Researcher: The target is a C_GCAxxG_C_C family protein from Rhodospirillales: MSERIETAIEIFGPENCNCSQAVAVAFGEDVGMEKPMAMDVARGFGGGIGRFGLTCGAVTGALMILGLKVSKDEPDEKKAKAKAYEMAGEFRTKFEARHGTMECKSLVGIDLSTEEGKKLNDEKKITRTLCPDFVRTAAEILDDMV

The starting design is a 63-residue minibinder: QPERDLERMSPAELRELIRELYIAKRQLRIRLLIGGDDDEEALAIIARLQEMIEEAERALRRQ

Computed backbone of the complex, before any changes:
Amino acid sequence: MSERIETAIEIFGPENCNCSQAVAVAFGEDVGMEKPMAMDVARGFGGGIGRFGLTCGAVTGALMILGLKVSKDEPDEKKAKAKAYEMAGEFRTKFEARHGTMECKSLVGIDLSTEEGKKLNDEKKITRTLCPDFVRTAAEILDDMV
Amino acid sequence: QPERDLERMSPAELRELIRELYIAKRQLRIRLLIGGDDDEEALAIIARLQEMIEEAERALRRQ
Repeated sequence: MSERIETAIEIFGPENCNCSQAVAVAFGEDVGMEKPMAMDVARGFGGGIGRFGLTCGAVTGALMILGLKVSKDEPDEKKAKAKAYEMAGEFRTKFEARHGTMECKSLVGIDLSTEEGKKLNDEKKITRTLCPDFVRTAAEILDDMV
Repeated sequence: QPERDLERMSPAELRELIRELYIAKRQLRIRLLIGGDDDEEALAIIARLQEMIEEAERALRRQ
């Protein structure tokens, strides 16, 4: 098992990191993004983009990593954009092949943007219990792509 | 039940099974977490789904 996959799971744990930060930190060094930068850039993507239940943070963190990998490999801007979109599509296909969706609200079954959903999540540990599967999936896909 | 015929499934069939198992596991876990029930039957089903996922993943890796 890749050390980066286990690192992503460990960072997501009780250290108050969101899914996007966990993935970005675990893979960041390999694409030239130091931990402080990874923490900062990924901060707003937790809870499906600021708790609005949109794209899963593990997915957005992975896409940040893929973008940086493309920049290392492809200096031509048009080709870099095309390659980044291709890799995003490959990532999406693989992630949805396991989980059926990339939408945070659908994956966790609650609306984190409401006070009721946030309270329920805090009391029942819903994202803490479910989201490690999504972080692991994203990290496994990245381990093959980066 | 075809759960014991994993070795006869194509890679595409195994991937579809794995997806269905992950979705079923997640939906049951959501129900259990939100409902707050100590549902012994639901916990046993979740454990079995996890075992089936692991078996299907091993079968897929062998192909």

How does it sit?

Modeller: Mainly along its second helix. Binder residues R19, Y22 and I23 lie against the target's A97 to H99 stretch. R26 hydrogen-bonds to the backbone of target H99 and L107, while K25 and R29 form salt bridges with target D133. Further along, I30, L33 and I34 cover a largely hydrophobic patch including target V108, L120, I126 and L130. From the third helix, E57 pairs with target R98. All structures and binding outcomes here are computed, not measured.

Researcher: Is R29Q favourable or unfavourable for binding?

Modeller: Favourable, by prediction. Arginine bonded to target D133 and the T129 backbone, and glutamine keeps only the contact with L130. Binder Y22 now touches D133, and E57 comes near the like-charged target E140. These contacts don't readily explain the gain. This design becomes the template, the best so far, on which further substitutions are made.

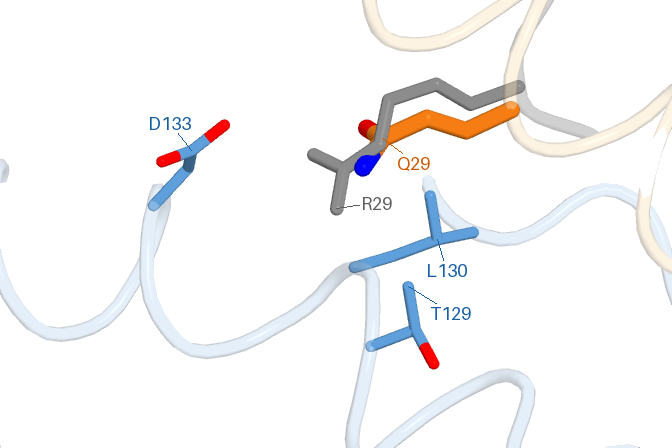
R29Q beside target T129, L130 and D133, with the old side chain gray, the new one orange and target residues blue. Here and below, any dashes link polar atoms that lie close in one sampled model; only those that persist from model to model count as bonds in the text.

Researcher: How is binding affected by I34L?

Modeller: Hardly at all in the model. In the template, isoleucine touches target I110, L120 and I126. Leucine loses I126 but offers similar hydrophobic bulk to the others. The template keeps I34.

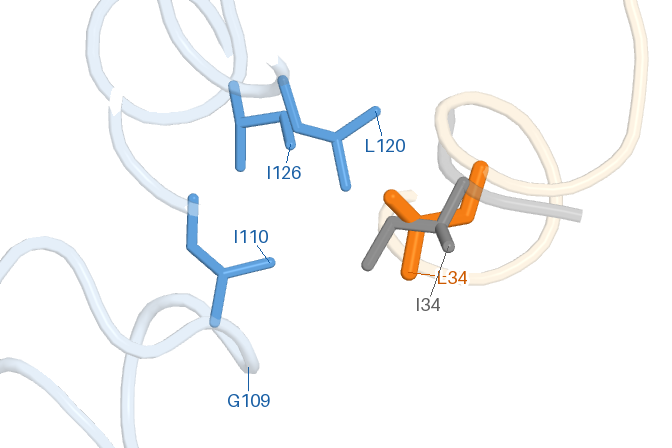
I34L with target G109, I110, L120 and I126.

Researcher: Does binding rise after R26F?

Modeller: No, predicted binding falls sharply, and the binder has no reliable placement. Arginine lay against target L107 and F134 while hydrogen-bonding to the H99 and L107 backbone. A phenyl ring cannot donate those bonds, which probably anchor the helix. R26 stays.

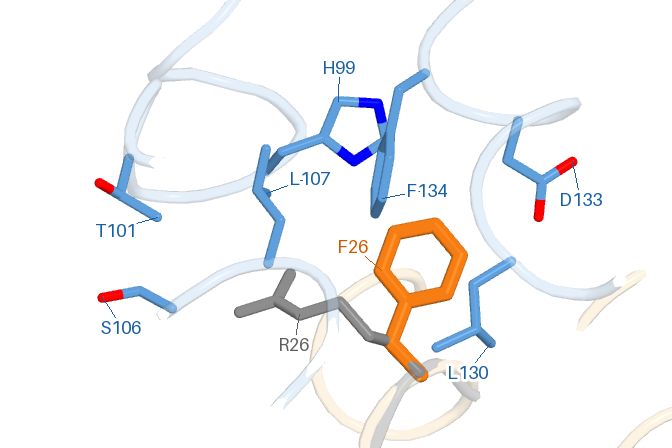
R26F among target residues including H99, L107 and F134.

Researcher: True or false: L33Q would cost the binder some of its binding.

Modeller: True, a loss is predicted. Leucine rested on target I126, T129 and L130. Glutamine hydrogen-bonds to T129 and the K124 backbone but leaves I126 and L130. The new bonds apparently don't repay putting a polar group by this hydrophobic patch, and L33 stays.

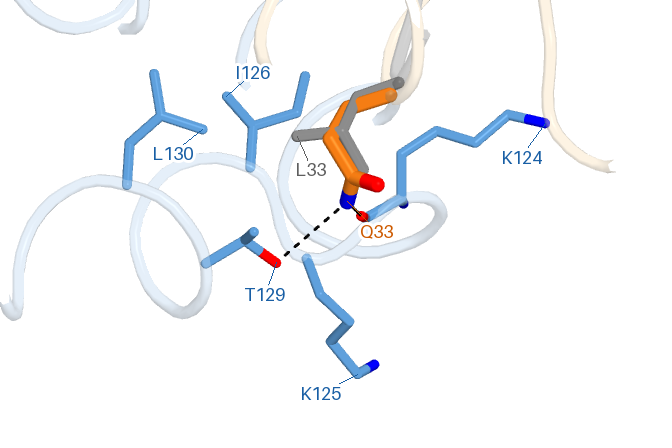
L33Q with target K124, K125, I126, T129 and L130.

Researcher: What do I23E, K25M and L33R together do to affinity?

Modeller: Expected affinity decreases greatly, with no dependable docking left. The design puts an acid where I23 met target H99, removes the charge that paired with D133, and brings a positive charge to the I126 patch, near target K124 and K125. Any of these could contribute, and none is kept.

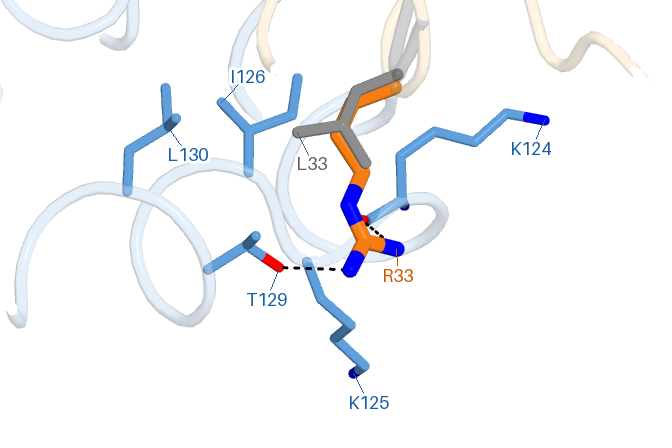
L33R with target K124, K125, I126, T129 and L130.

Researcher: Would L33H tighten or loosen the grip?

Modeller: Loosen it, the prediction says. Histidine still touches target I126 and T129 but not L130, and binder I34 loses L120. A new hydrogen bond from the binder's G36 backbone to target K124 seems insufficient compensation. The polar ring probably suits this patch less than leucine, which stays.

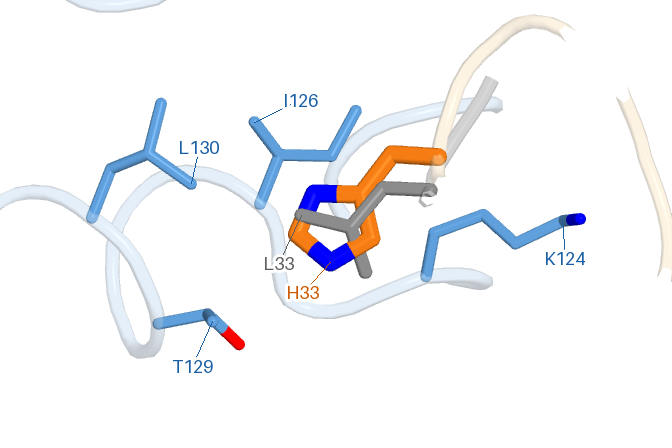
L33H with target K124, I126, T129 and L130.

Researcher: Is I34Q favourable or unfavourable?

Modeller: Neither; it is modelled as neutral. Glutamine trades the hydrophobic contacts with target I110, L120 and I126 for a hydrogen bond to the G109 backbone. This position seems more tolerant of an amide than its neighbour, but the template is unchanged.

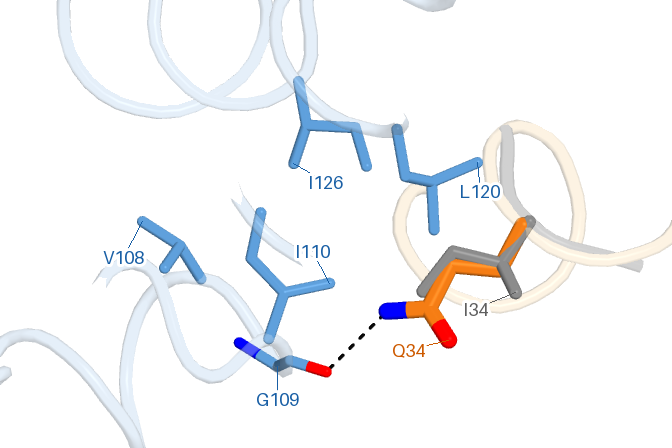
I34Q with target V108, G109, I110, L120 and I126.

Researcher: How is binding affected by R19L, Y22Q and K25G?

Modeller: Negatively, in the prediction. Position 19 shifts from target A97 and R98 to H99. Where tyrosine lay against R98, H99 and D133, glutamine only grazes A97 and R98. Glycine gives up the D133 salt bridge and generally destabilises helices. Binder I23 also loses H99, while E57 moves away from target E140. The blame can't be divided among the substitutions, and all are dropped.

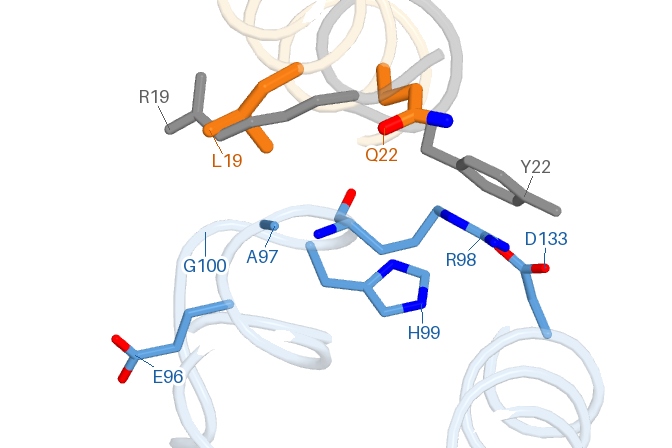
R19L and Y22Q with target E96 to G100 and D133.

Researcher: Does binding rise after I23K, I30M and L33A?

Modeller: No, computed binding stays about flat. Lysine lets go of target H99, methionine touches G109 and I126 instead of V108, G109 and L130, and alanine just brushes K124 and I126. Binder R19 swaps target A97 for G100, Q29 gains T129, and I34 loses L120. Perhaps methionine covers for the missing leucine, or a small nonpolar residue at 33 is simply tolerated. The template stands.

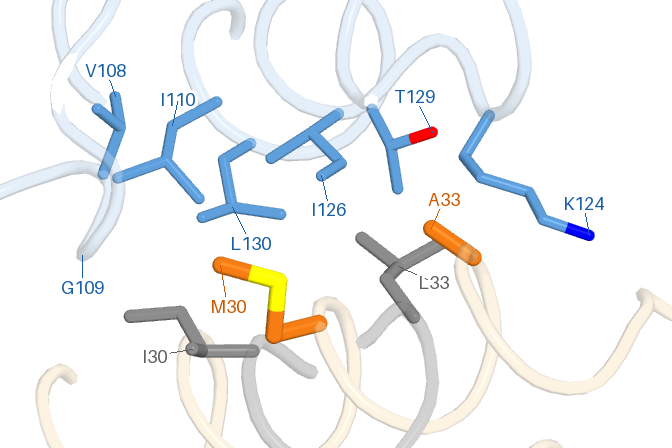
I30M and L33A among target residues including V108, G109, I126 and L130.

Researcher: True or false: L33D would cost some binding.

Modeller: True, the model has binding weaken. Aspartate keeps target I126 but loses L130 and T129, although binder Q29 picks up the latter. A short, charged side chain is probably costly to strip of water against a hydrophobic surface. L33 stays.

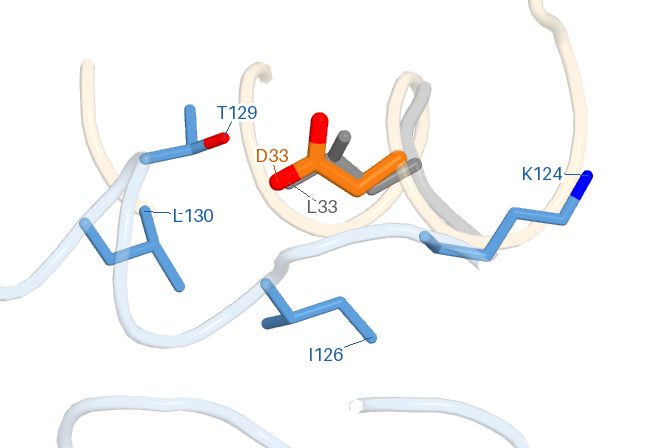
L33D with target K124, I126, T129 and L130.

Researcher: What is the effect of I34V on affinity?

Modeller: Nothing discernible is predicted. The shorter valine reaches target L120 but not I110 or I126, and binder I23 loses H99. Those contacts appear dispensable, and the template keeps isoleucine.

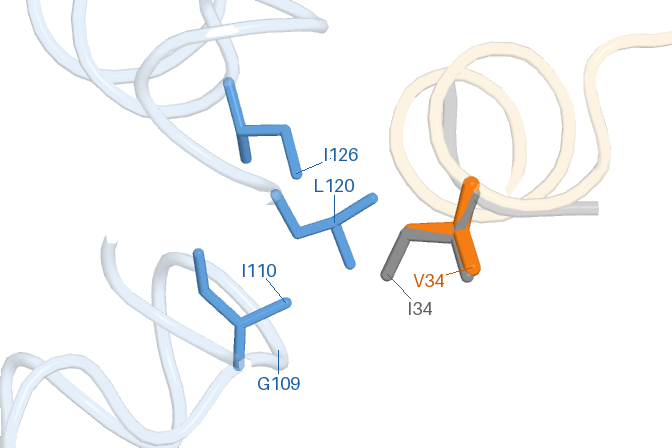
I34V with target G109, I110, L120 and I126.

Researcher: Would I23L tighten or loosen the grip?

Modeller: Neither, by the model's estimate. Isoleucine touched target H99, while leucine makes no lasting contact, again suggesting that this contact contributes little. I23 remains.

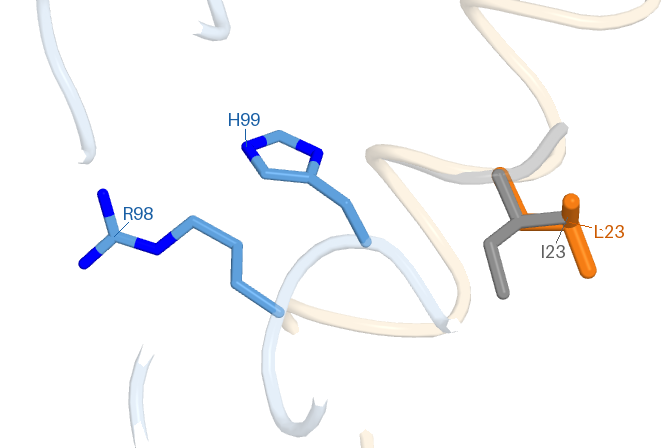
I23L with target R98 and H99.

Researcher: Are Y22T, R26V and Q29N together favourable or unfavourable?

Modeller: Strongly unfavourable in the prediction, which cannot place the binder with any certainty. Each side chain shrinks: the ring over target R98 and H99 goes, valine cannot make arginine's backbone bonds, and the amide beside L130 shortens. Losing R26 could be enough, given R26F, but this design doesn't isolate it. None is kept.

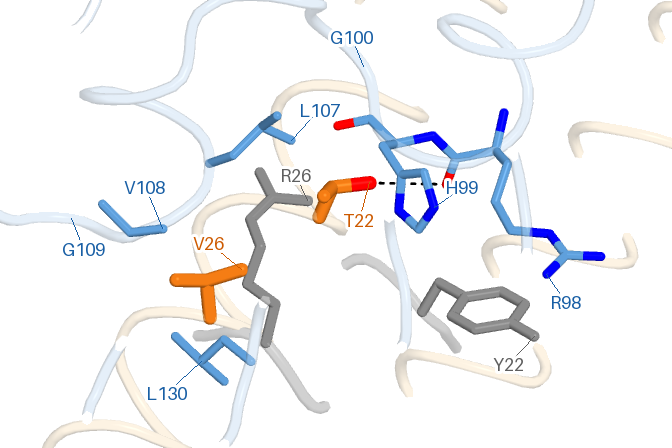
R26V and Y22T among target residues including R98, H99, L107 and L130.

Researcher: How is binding affected by Y22F, K25L and R26Y?

Modeller: Very negatively, as modelled, with no trustworthy bound arrangement. Phenylalanine keeps the ring at 22, but leucine cannot form a salt bridge with target D133. Tyrosine's rigid ring and hydroxyl probably can't reproduce arginine's bonds to the H99 and L107 backbone. The individual effects are unresolved, and the template stands.

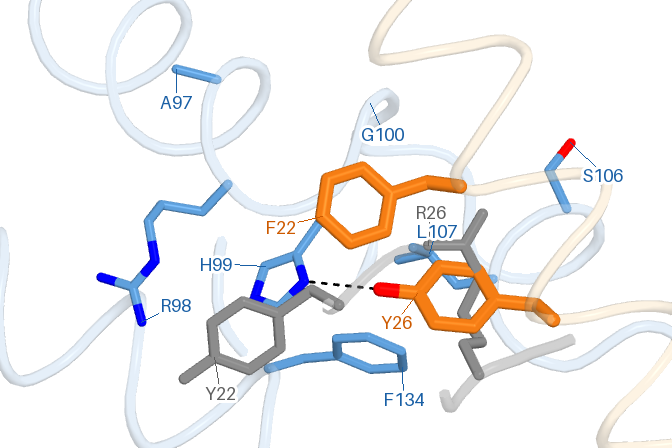
R26Y and Y22F among target residues including R98, H99, L107 and F134.

Researcher: Does binding rise after R15E, R19K and G35S?

Modeller: Yes, predicted binding rises. Position 15, previously clear of the target, now skims A97. Lysine at 19 keeps target A97 and R98 and adds G100. Position 35 has no stable contact before or after, and binder I23 loses H99. Less positive charge near target R98 may help, as might replacing a flexible helical glycine, but no substitution can be credited alone. This design becomes the template.

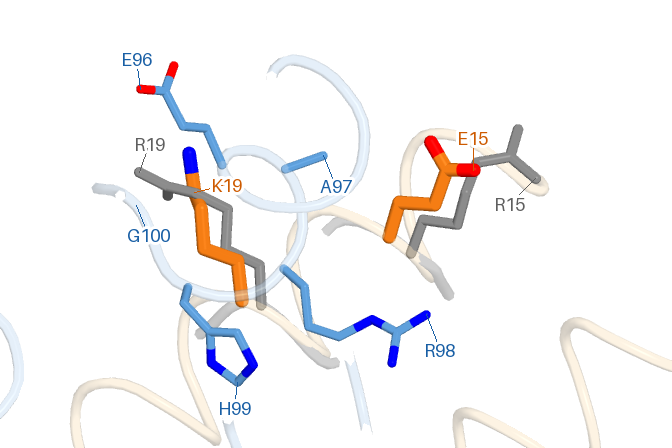
R19K and R15E with target E96, A97, R98, H99 and G100.

Researcher: True or false: I18L would cost some binding.

Modeller: False; binding is expected to hold about level. Leucine sits against target R98, which isoleucine only grazed, and binder E15 gains a salt bridge to that arginine. The added contacts bring no clear benefit, so I18 stays.

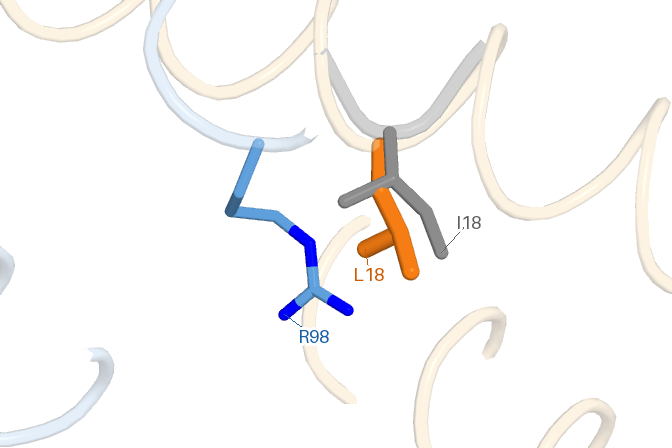
I18L with target R98.

Researcher: Which design is best overall?

Modeller: The one carrying R15E, R19K, Q29 from R29Q, and G35S. It has a confidently modelled interface and is predicted to bind far better than the start: QPERDLERMSPAELEELIKELYIAKRQLQIRLLISGDDDEEALAIIARLQEMIEEAERALRRQ

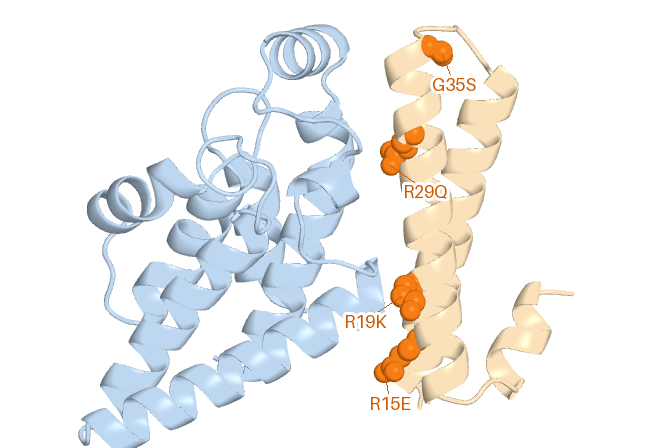
The final complex, with the target pale blue, the binder pale orange and side chains that differ from the start as orange spheres.

Researcher: What does this target want from a binder?

Modeller: The predictions favour a helix centred on R26, which in the best design hydrogen-bonds to the target's H99 backbone and lies against L107, L130 and F134. Every design that replaced it lost its reliable placement, though only phenylalanine was tried alone. At 29, beside target L130, they prefer glutamine to arginine.

They also favour nonpolar side chains on the patch around target V108, I126 and L130, as I30 and L33 provide. Methionine and alanine there were tolerated in one combined design, but glutamine, histidine and aspartate at 33 each weakened predicted binding.

Y22 over target R98 and H99, and K25 paired with D133, look worth keeping, although they only changed alongside other residues. E57 retains its salt bridge to R98 but was never varied. E15, K19 and S35 are favoured as a set, while positions 18, 23 and 34 accepted the single substitutions tried. Above all, the predictions argue against removing the arginine at 26 or putting a polar or charged side chain at 33.